# Editing a minibinder against a bacterial response regulator

The target was a bacterial response regulator.

Target sequence: MKNVFFIHWEPEECEQFAAQISKWGYNVISESGQQAEACRRVNEMQPDCVVISLRKYVSGGREVGRFIGTNRATKDIPIIYMDGPRDTRRDRIAEILPDALFSAIQDLEATLGEVLGGKS

Starting binder sequence: SNDEMLLAILRTLRKAVRATREALERIQNQYDAIPDKQSPEGKAKSKEFYDTPAILFSLQKMIAETEAARRAQ

Computed backbone of the complex, before any changes:
């Protein structure tokens, strides 16, 4: 079973999204409070993938992804940014994290399947 | 003017962000160079490495709030 670390800055919505992702067959760990704690927990847990919601506080999610993607201990963990403005994907994120993916919530199940090896 | 003050605040915060990112890069290199991460030196540097992003994140939040204040006037 693959581990997905999910980040979204509104606690009730974060819990709802995490439950949805869990129904797709993933073990989901989530953070909705502190950017620095998300960074520490990703390092400690070494998930198979990190999903960062850009539905709220886009710059906060972007900077967490930058830390994870440039930290030697976690830079090889796939990052998916979920939703958010299109311009964040094109300018800074693409330059700094060329392997990061972007997915709308309605496409996330398919994106996770591709990233985590759609093999059985 | 109020807008002029907000712009000065943004300039200061953006400089601090750049400085903090440079510090974070140096701290990461120092941490990676420590052979025993569980030594007192390794543990202290690890704490510094994971504490520094909190500073960066706080500065980024202040930038976002200041930008929002400029848009509201």
């Amino acid at each position: 079973m693959k581990n997905v670390f999910f980040i979204h800055w509104e606690p009730e919505e974060c819990e709802q999204f995490a439950a949805q992702i869990s129904k797709w067959g993933y073990n989901v760990i989530s953070e909705s409070g502190q950017q620095a704690e998300a960074c520490r927990r990703v390092n400690e847990m070494q998930p198979d993938c990190v999903v960062i919601s850009l539905r709220k506080y886009v710059s906060g999610g972007r900077e967490v992804g930058r830390f994870i993607g440039t930290n030697r201990a976690t830079k090889d963990i796939p990052i998916i940014y979920m939703d958010g403005p299109r311009d964040t994907r094109r300018d800074r994120i693409a330059e700094i994290l060329p392997d990061a993916l972007f997915s709308a919530i309605q496409d996330l199940e398919a994106t996770l399947g591709e990233v985590l090896g759609g093999k059985s | 003017s109020n807008d002029e003050m907000l712009l000065a605040i943004l300039r200061t915060l953006r400089k601090a962000v750049r400085a903090t990112r440079e510090a974070l890069e140096r701290i990461q290199n120092q941490y990676d160079a420590i052979p025993d991460k569980q030594s007192p030196e390794g543990k202290a540097k690890s704490k510094e490495f994971y504490d520094t992003p909190a500073i960066l994140f706080s500065l980024q939040k202040m930038i976002a709030e200041t930008e929002a204040a400029r848009r509201a006037q």

All structures and outcomes described here are computed predictions, unverified by experiment.

## Variant 1: Arg21Glu and Gln28Trp

The binder was altered by Arg21Glu and Gln28Trp, both in its first helix, and its predicted grip was thereby loosened. Glu21 traded a salt bridge with target Glu63 for one with Arg66. Trp28 rested against target Arg72 and Ala73 but gave up glutamine's hydrogen bonds to the backbone of that loop. The salt bridge to Arg72 also passed from binder Asp32 to Glu25. The lost hydrogen bonds may have mattered, but neither edit was kept or tested alone.

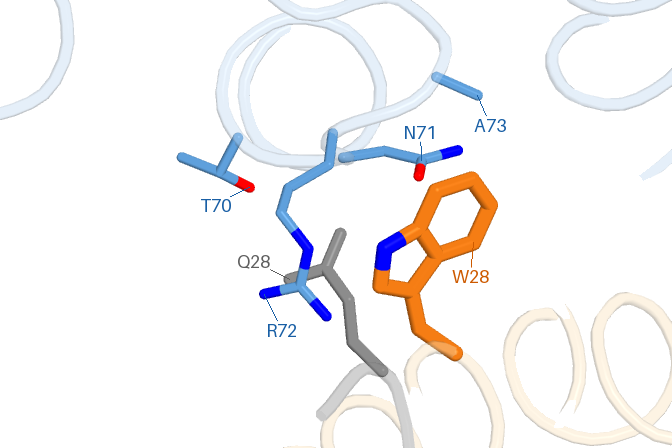
Gln28Trp beside target Thr70, Asn71, Arg72 and Ala73, with the old side chain gray, the new one orange and target residues blue. Throughout, dashed lines are the polar contacts of just the one model drawn; the text follows the consensus of the predictions, so the two can differ.

## Variant 2: Gln28Arg and Tyr50Asn

When the binder carried Gln28Arg and Tyr50Asn, its predicted affinity fell steeply, and the starting design remained the running best. The variant could not be placed reliably on the target. Tyr50, in the second helix, had lain against target Arg40, Asn43 and Phe67 and hydrogen-bonded to Asn43 and Asn71. Asparagine was probably too short to do the same, while Arg28 may have been repelled by target Arg72.

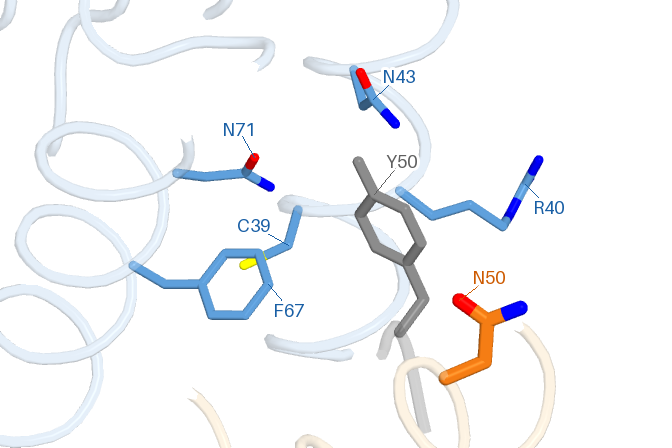
Tyr50Asn with target Cys39, Arg40, Asn43, Phe67 and Asn71.

## Variant 3: Phe49Leu and Lys61Ala

With Phe49Leu and Lys61Ala installed, the design proved an inferior binder in the model and was dropped. Both edits shrank side chains on the second helix. Phe49 had pressed against target Phe67 and Asn71, and Lys61 against target Tyr57, but their replacements only grazed these partners. Reduced surface contact was a plausible cause.

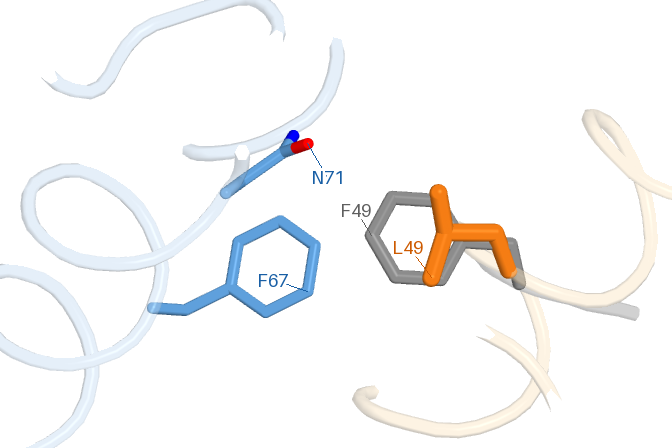
Phe49Leu beside target Phe67 and Asn71.

## Variant 4: Gln60Arg and Lys61Arg

The edits Gln60Arg and Lys61Arg greatly loosened the predicted grip and were discarded. Gln60 had lain against target Glu63, and Lys61 against Tyr57. Arginine might seem a natural partner for Glu63, but the model found no dependable binding arrangement. Crowding, or repulsion from nearby target Arg66, could only be conjectured.

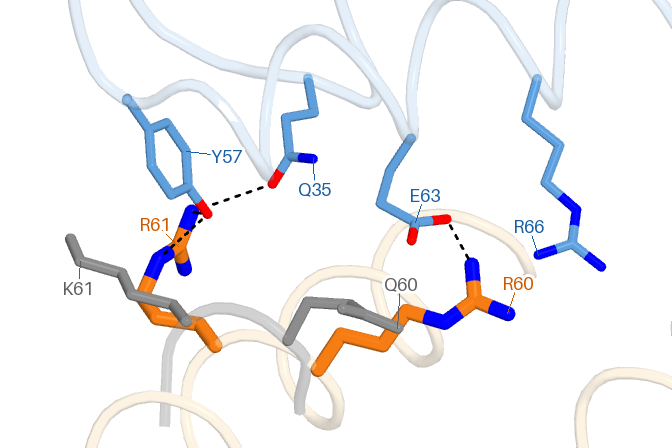
Gln60Arg and Lys61Arg with target Gln35, Tyr57, Glu63 and Arg66.

## Variant 5: Leu56Phe

When the binder carried Leu56Phe, its expected affinity dropped sharply, and the edit was rejected. Leu56, in the second helix, had made no consistent contact with the target, yet the variant's placement became uncertain. Lost contacts could not explain this, although the larger ring may have disturbed the binder's own packing.

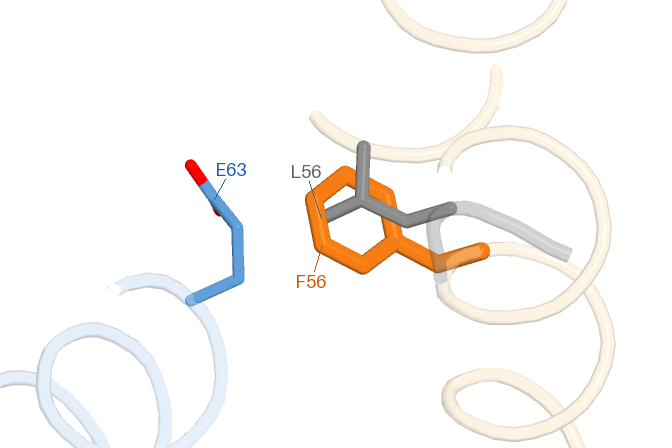
Leu56Phe near target Glu63.

## Variant 6: Ala54Ile

With Ala54Ile installed, the design was predicted to be a superior binder and became the running best. Like alanine before it, isoleucine only brushed target Ala36, so direct contact did not explain the gain. Binder Tyr50, one helical turn away, now reached target Cys39, suggesting that the larger side chain helped to seat its neighbors.

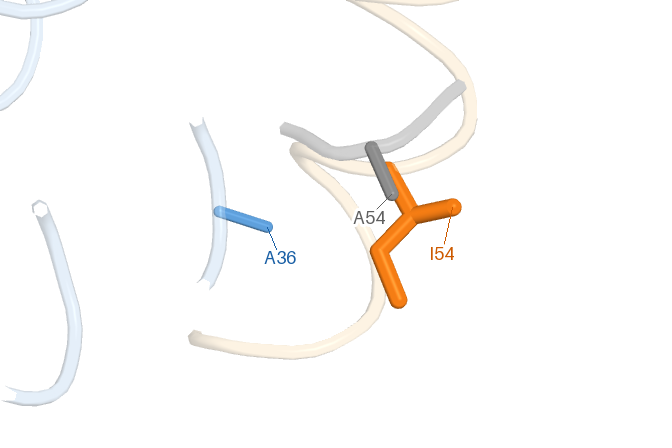
Ala54Ile beside target Ala36.

## Variant 7: Phe49His and Phe57Leu

The binder was altered by Phe49His and Phe57Leu. Its modelled grip was thereby much weakened, and neither edit was retained. Phe57 had spanned target Gln35, Ala36, Cys39, Glu63 and Val64, a partly nonpolar surface shared by two helices. Leucine would cover less of it, and the more polar histidine might suit target Phe67 poorly. With no trustworthy placement for the variant, both explanations remained tentative.

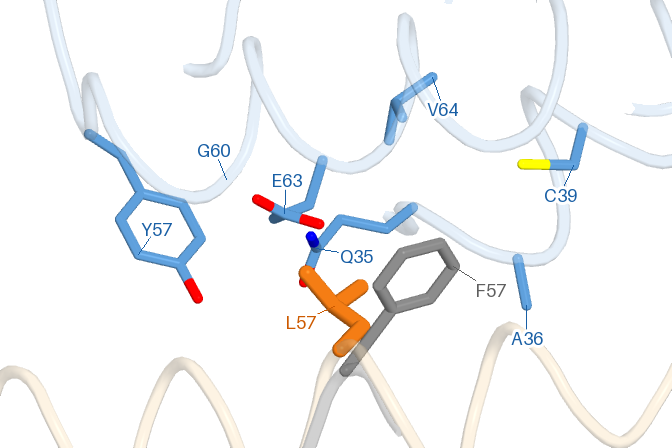
Phe57Leu, laid onto the earlier design's pose, with target Gln35, Ala36, Cys39, Tyr57, Gly60, Glu63 and Val64.

## Variant 8: Asp32Glu and Gln60Leu

When the binder carried Asp32Glu and Gln60Leu, its predicted affinity rose, and both edits entered the running best. Glu32, in the first helix, kept the salt bridge to target Arg72 and, being longer, also lay along that residue. Leu60 gave up glutamine's hydrogen bond to target Glu63 but stayed in contact with it. Meanwhile, binder Gln28 switched a hydrogen bond from the Arg72 backbone to target Asn71. The gain could not be assigned to either edit alone.

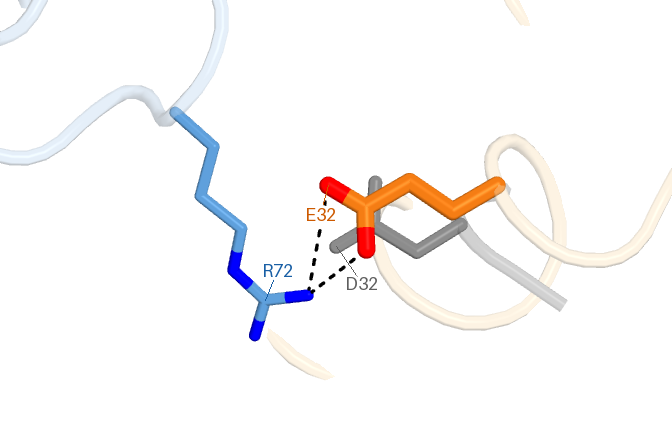
Asp32Glu beside target Arg72.

## Variant 9: Pro53Leu

With Pro53Leu installed, the design proved a better binder in the model and became the running best. Proline had touched only target Phe67, whereas leucine also reached Ala36 and Cys39. It probably filled this nonpolar patch more completely, and it may have steadied the second helix by restoring a backbone hydrogen-bond donor. The gain came even though binder Arg21 lost its contacts with target Glu63 and Arg66, and binder Leu24 parted from Phe67.

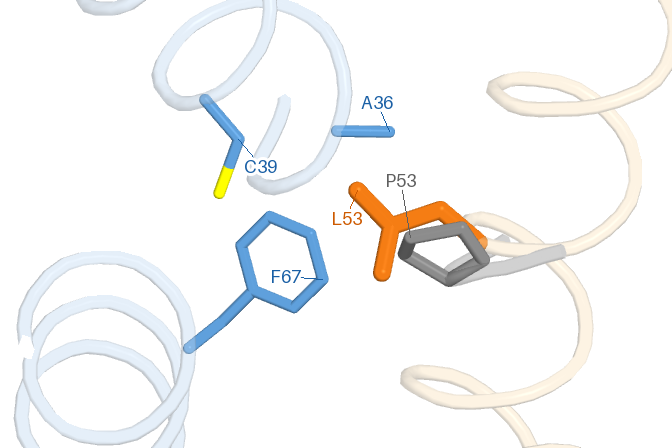
Pro53Leu with target Ala36, Cys39 and Phe67.

## Variant 10: Leu53Glu

The edit Leu53Glu greatly loosened the predicted grip, so leucine stayed. Glutamate still met target Phe67 but lost Ala36 and Cys39, and a restored salt bridge between binder Arg21 and target Glu63 did not compensate. A carboxylate is costly to strip of water, which probably made it unsuitable here. Since glutamate also favors helices, nonpolar contact seemed central to leucine's advantage.

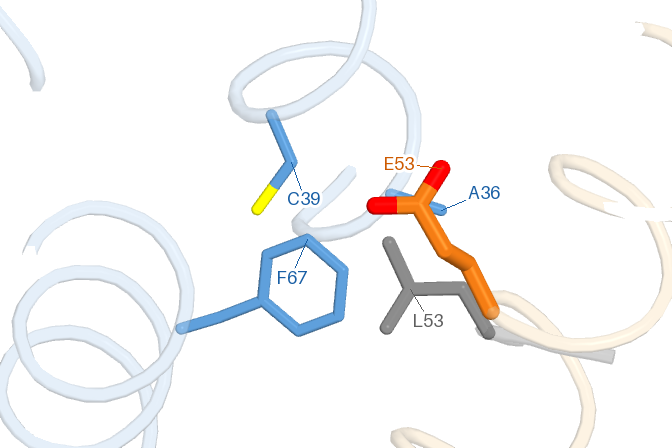
Leu53Glu with target Ala36, Cys39 and Phe67.

## Variant 11: Leu24Asp and Phe49Leu

When the binder carried Leu24Asp and Phe49Leu, its computed affinity fell steeply, and the running best was unchanged. Leu49 no longer held target Phe67, while Asp24, replacing a first-helix leucine without lasting target contact, brought a charge to the edge of that ring. Binder Glu25 and Gln28 also lost their contacts with the target's Asn71–Arg72 loop. The result echoed variant 3, although Phe49Leu again had a companion edit.

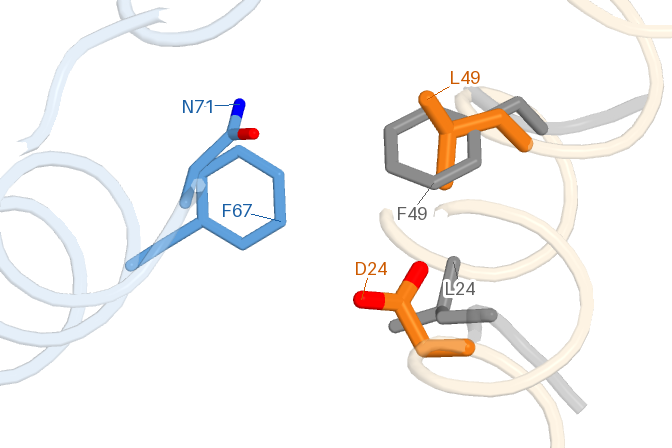
Phe49Leu and Leu24Asp with target Phe67 and Asn71.

## Variant 12: Leu60His

With Leu60His installed, the design was predicted to be a roughly equivalent binder, and leucine was retained. Histidine lay against target Glu63 just as leucine had, suggesting that this position did not require a strictly nonpolar side chain.

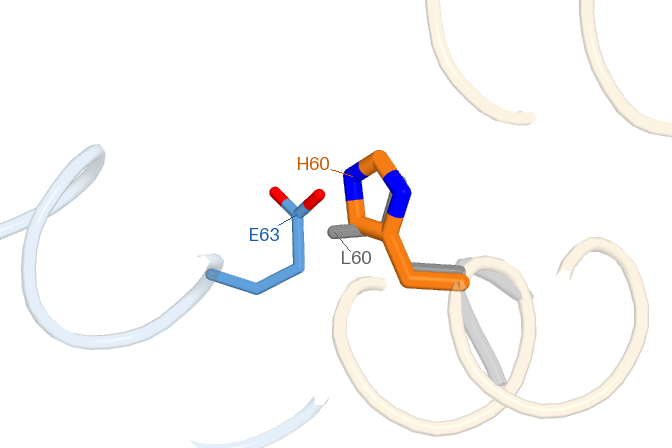
Leu60His beside target Glu63.

## Variant 13: Glu32Trp and Lys61Leu

The binder was altered by Glu32Trp and Lys61Leu. Its predicted grip was thereby loosened, and the pair was set aside. Trp32 still touched target Arg72 but could not form a salt bridge, and binder Glu25 and Gln28 lost their contacts with that arginine too. Leu61 sat more closely against target Tyr57 than lysine had. The weakened network around Arg72 seemed the likelier cause.

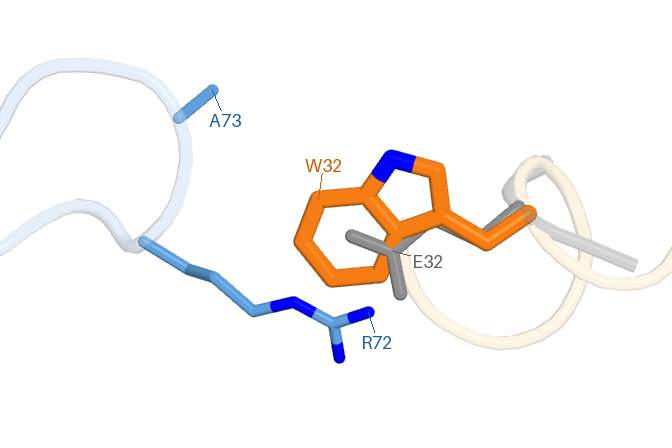
Glu32Trp beside target Arg72 and Ala73.

## Variant 14: Lys61Glu

When the binder carried Lys61Glu, its expected affinity held about steady, and lysine stayed. Both side chains merely skimmed target Tyr57. Tolerance of a charge reversal suggested that position 61 contributed little in this design.

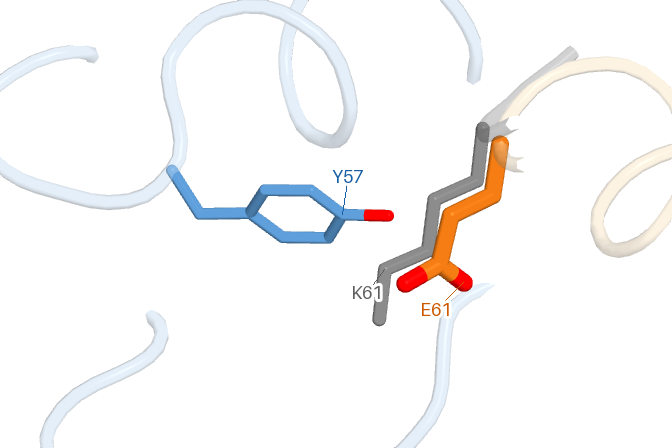
Lys61Glu beside target Tyr57.

## Variant 15: Arg21Asp

With Arg21Asp installed, the design proved a comparable binder in the model and was not adopted. The edit removed a positive charge near target Arg66, but aspartate found no lasting partner. Neither that relief nor a renewed contact between binder Tyr50 and target Cys39 made an evident difference.

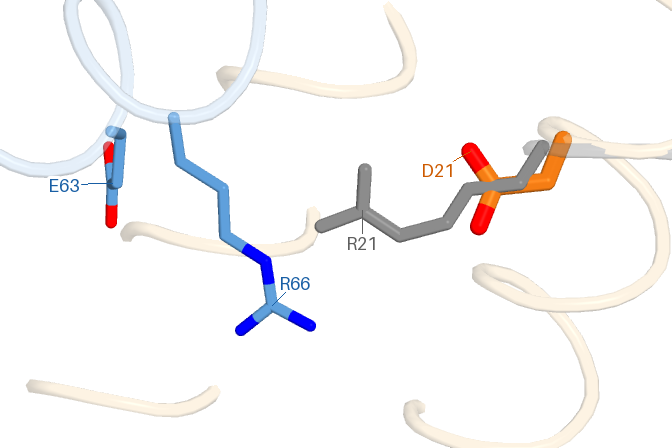
Arg21Asp with target Glu63 and Arg66.

## Variant 16: Gln30Ala

The edit Gln30Ala left the predicted grip much as it was and was not carried forward. Neither residue at this first-helix position engaged the target consistently, so the shorter side chain apparently had nothing to lose.

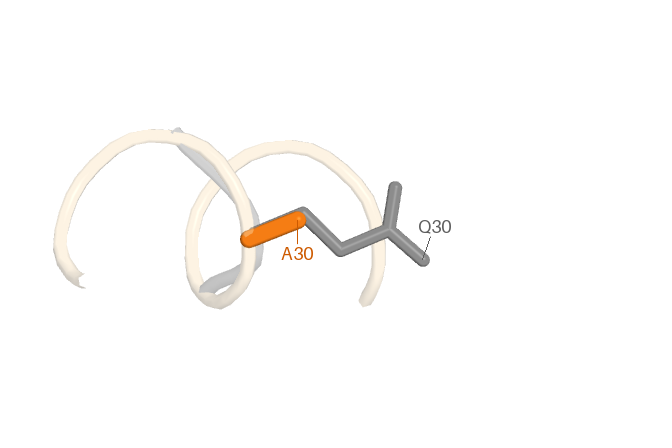
Gln30Ala, with no target residue close enough to be drawn.

## Variant 17: Glu25Asp

When the binder carried Glu25Asp, its predicted affinity was essentially unchanged, and glutamate was kept. The shorter aspartate still formed the salt bridge to target Arg72, suggesting that either acid could serve here.

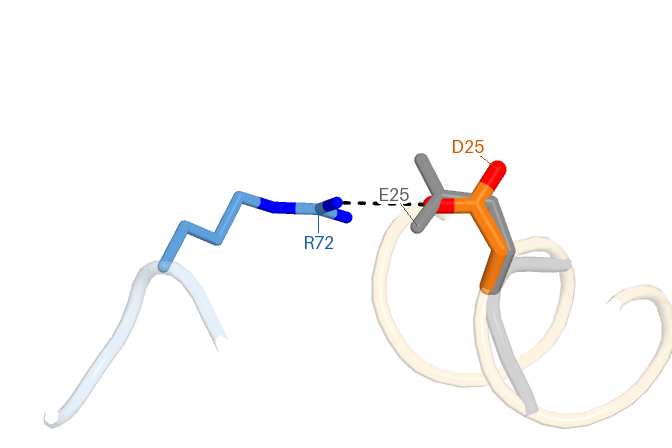
Glu25Asp beside target Arg72.

## The final design

The best design was variant 9, which combined Asp32Glu, Pro53Leu, Ala54Ile and Gln60Leu. It was predicted to bind far better than the starting design, with a confidently modelled interface.

Final binder sequence: SNDEMLLAILRTLRKAVRATREALERIQNQYEAIPDKQSPEGKAKSKEFYDTLIILFSLLKMIAETEAARRAQ

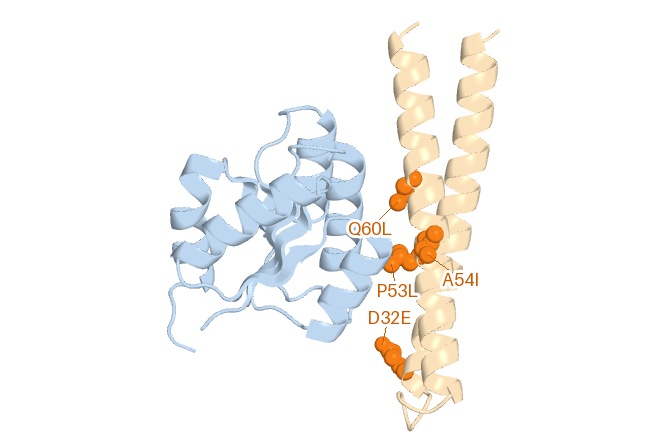
The final complex, with the target pale blue, the binder pale orange and the side chains that differ from the start shown as orange spheres.

## What the target wants from a binder

The predictions favored nonpolar coverage of target Ala36, Cys39, Val64 and Phe67 by the binder's second helix. The clearest evidence was for leucine at binder position 53, supported by isoleucine at 54. Aromatic residues also appeared valuable: Phe49 against target Phe67, Tyr50 against Arg40 and Asn43, and Phe57 across the two target helices. These three, however, were replaced only in paired edits.

On the first helix, the predictions favored polar partners for the target's Asn71–Arg72 loop. Acids at binder positions 25 and 32 formed salt bridges with Arg72, while Gln28 and Asn29 supplied hydrogen bonds. Binder Glu67 added a salt bridge to target Arg89, although its importance went untested. Positions 21, 30, 60 and 61 each tolerated a single substitution.

The predictions disfavored an acid at binder position 53 and phenylalanine at 56. On the weaker evidence of paired edits, they also argued against shrinking the aromatic residues, placing an acid at 24, putting arginines at both 60 and 61, or giving up the hydrogen bonds and salt bridges at 28 and 32 for bulkier side chains.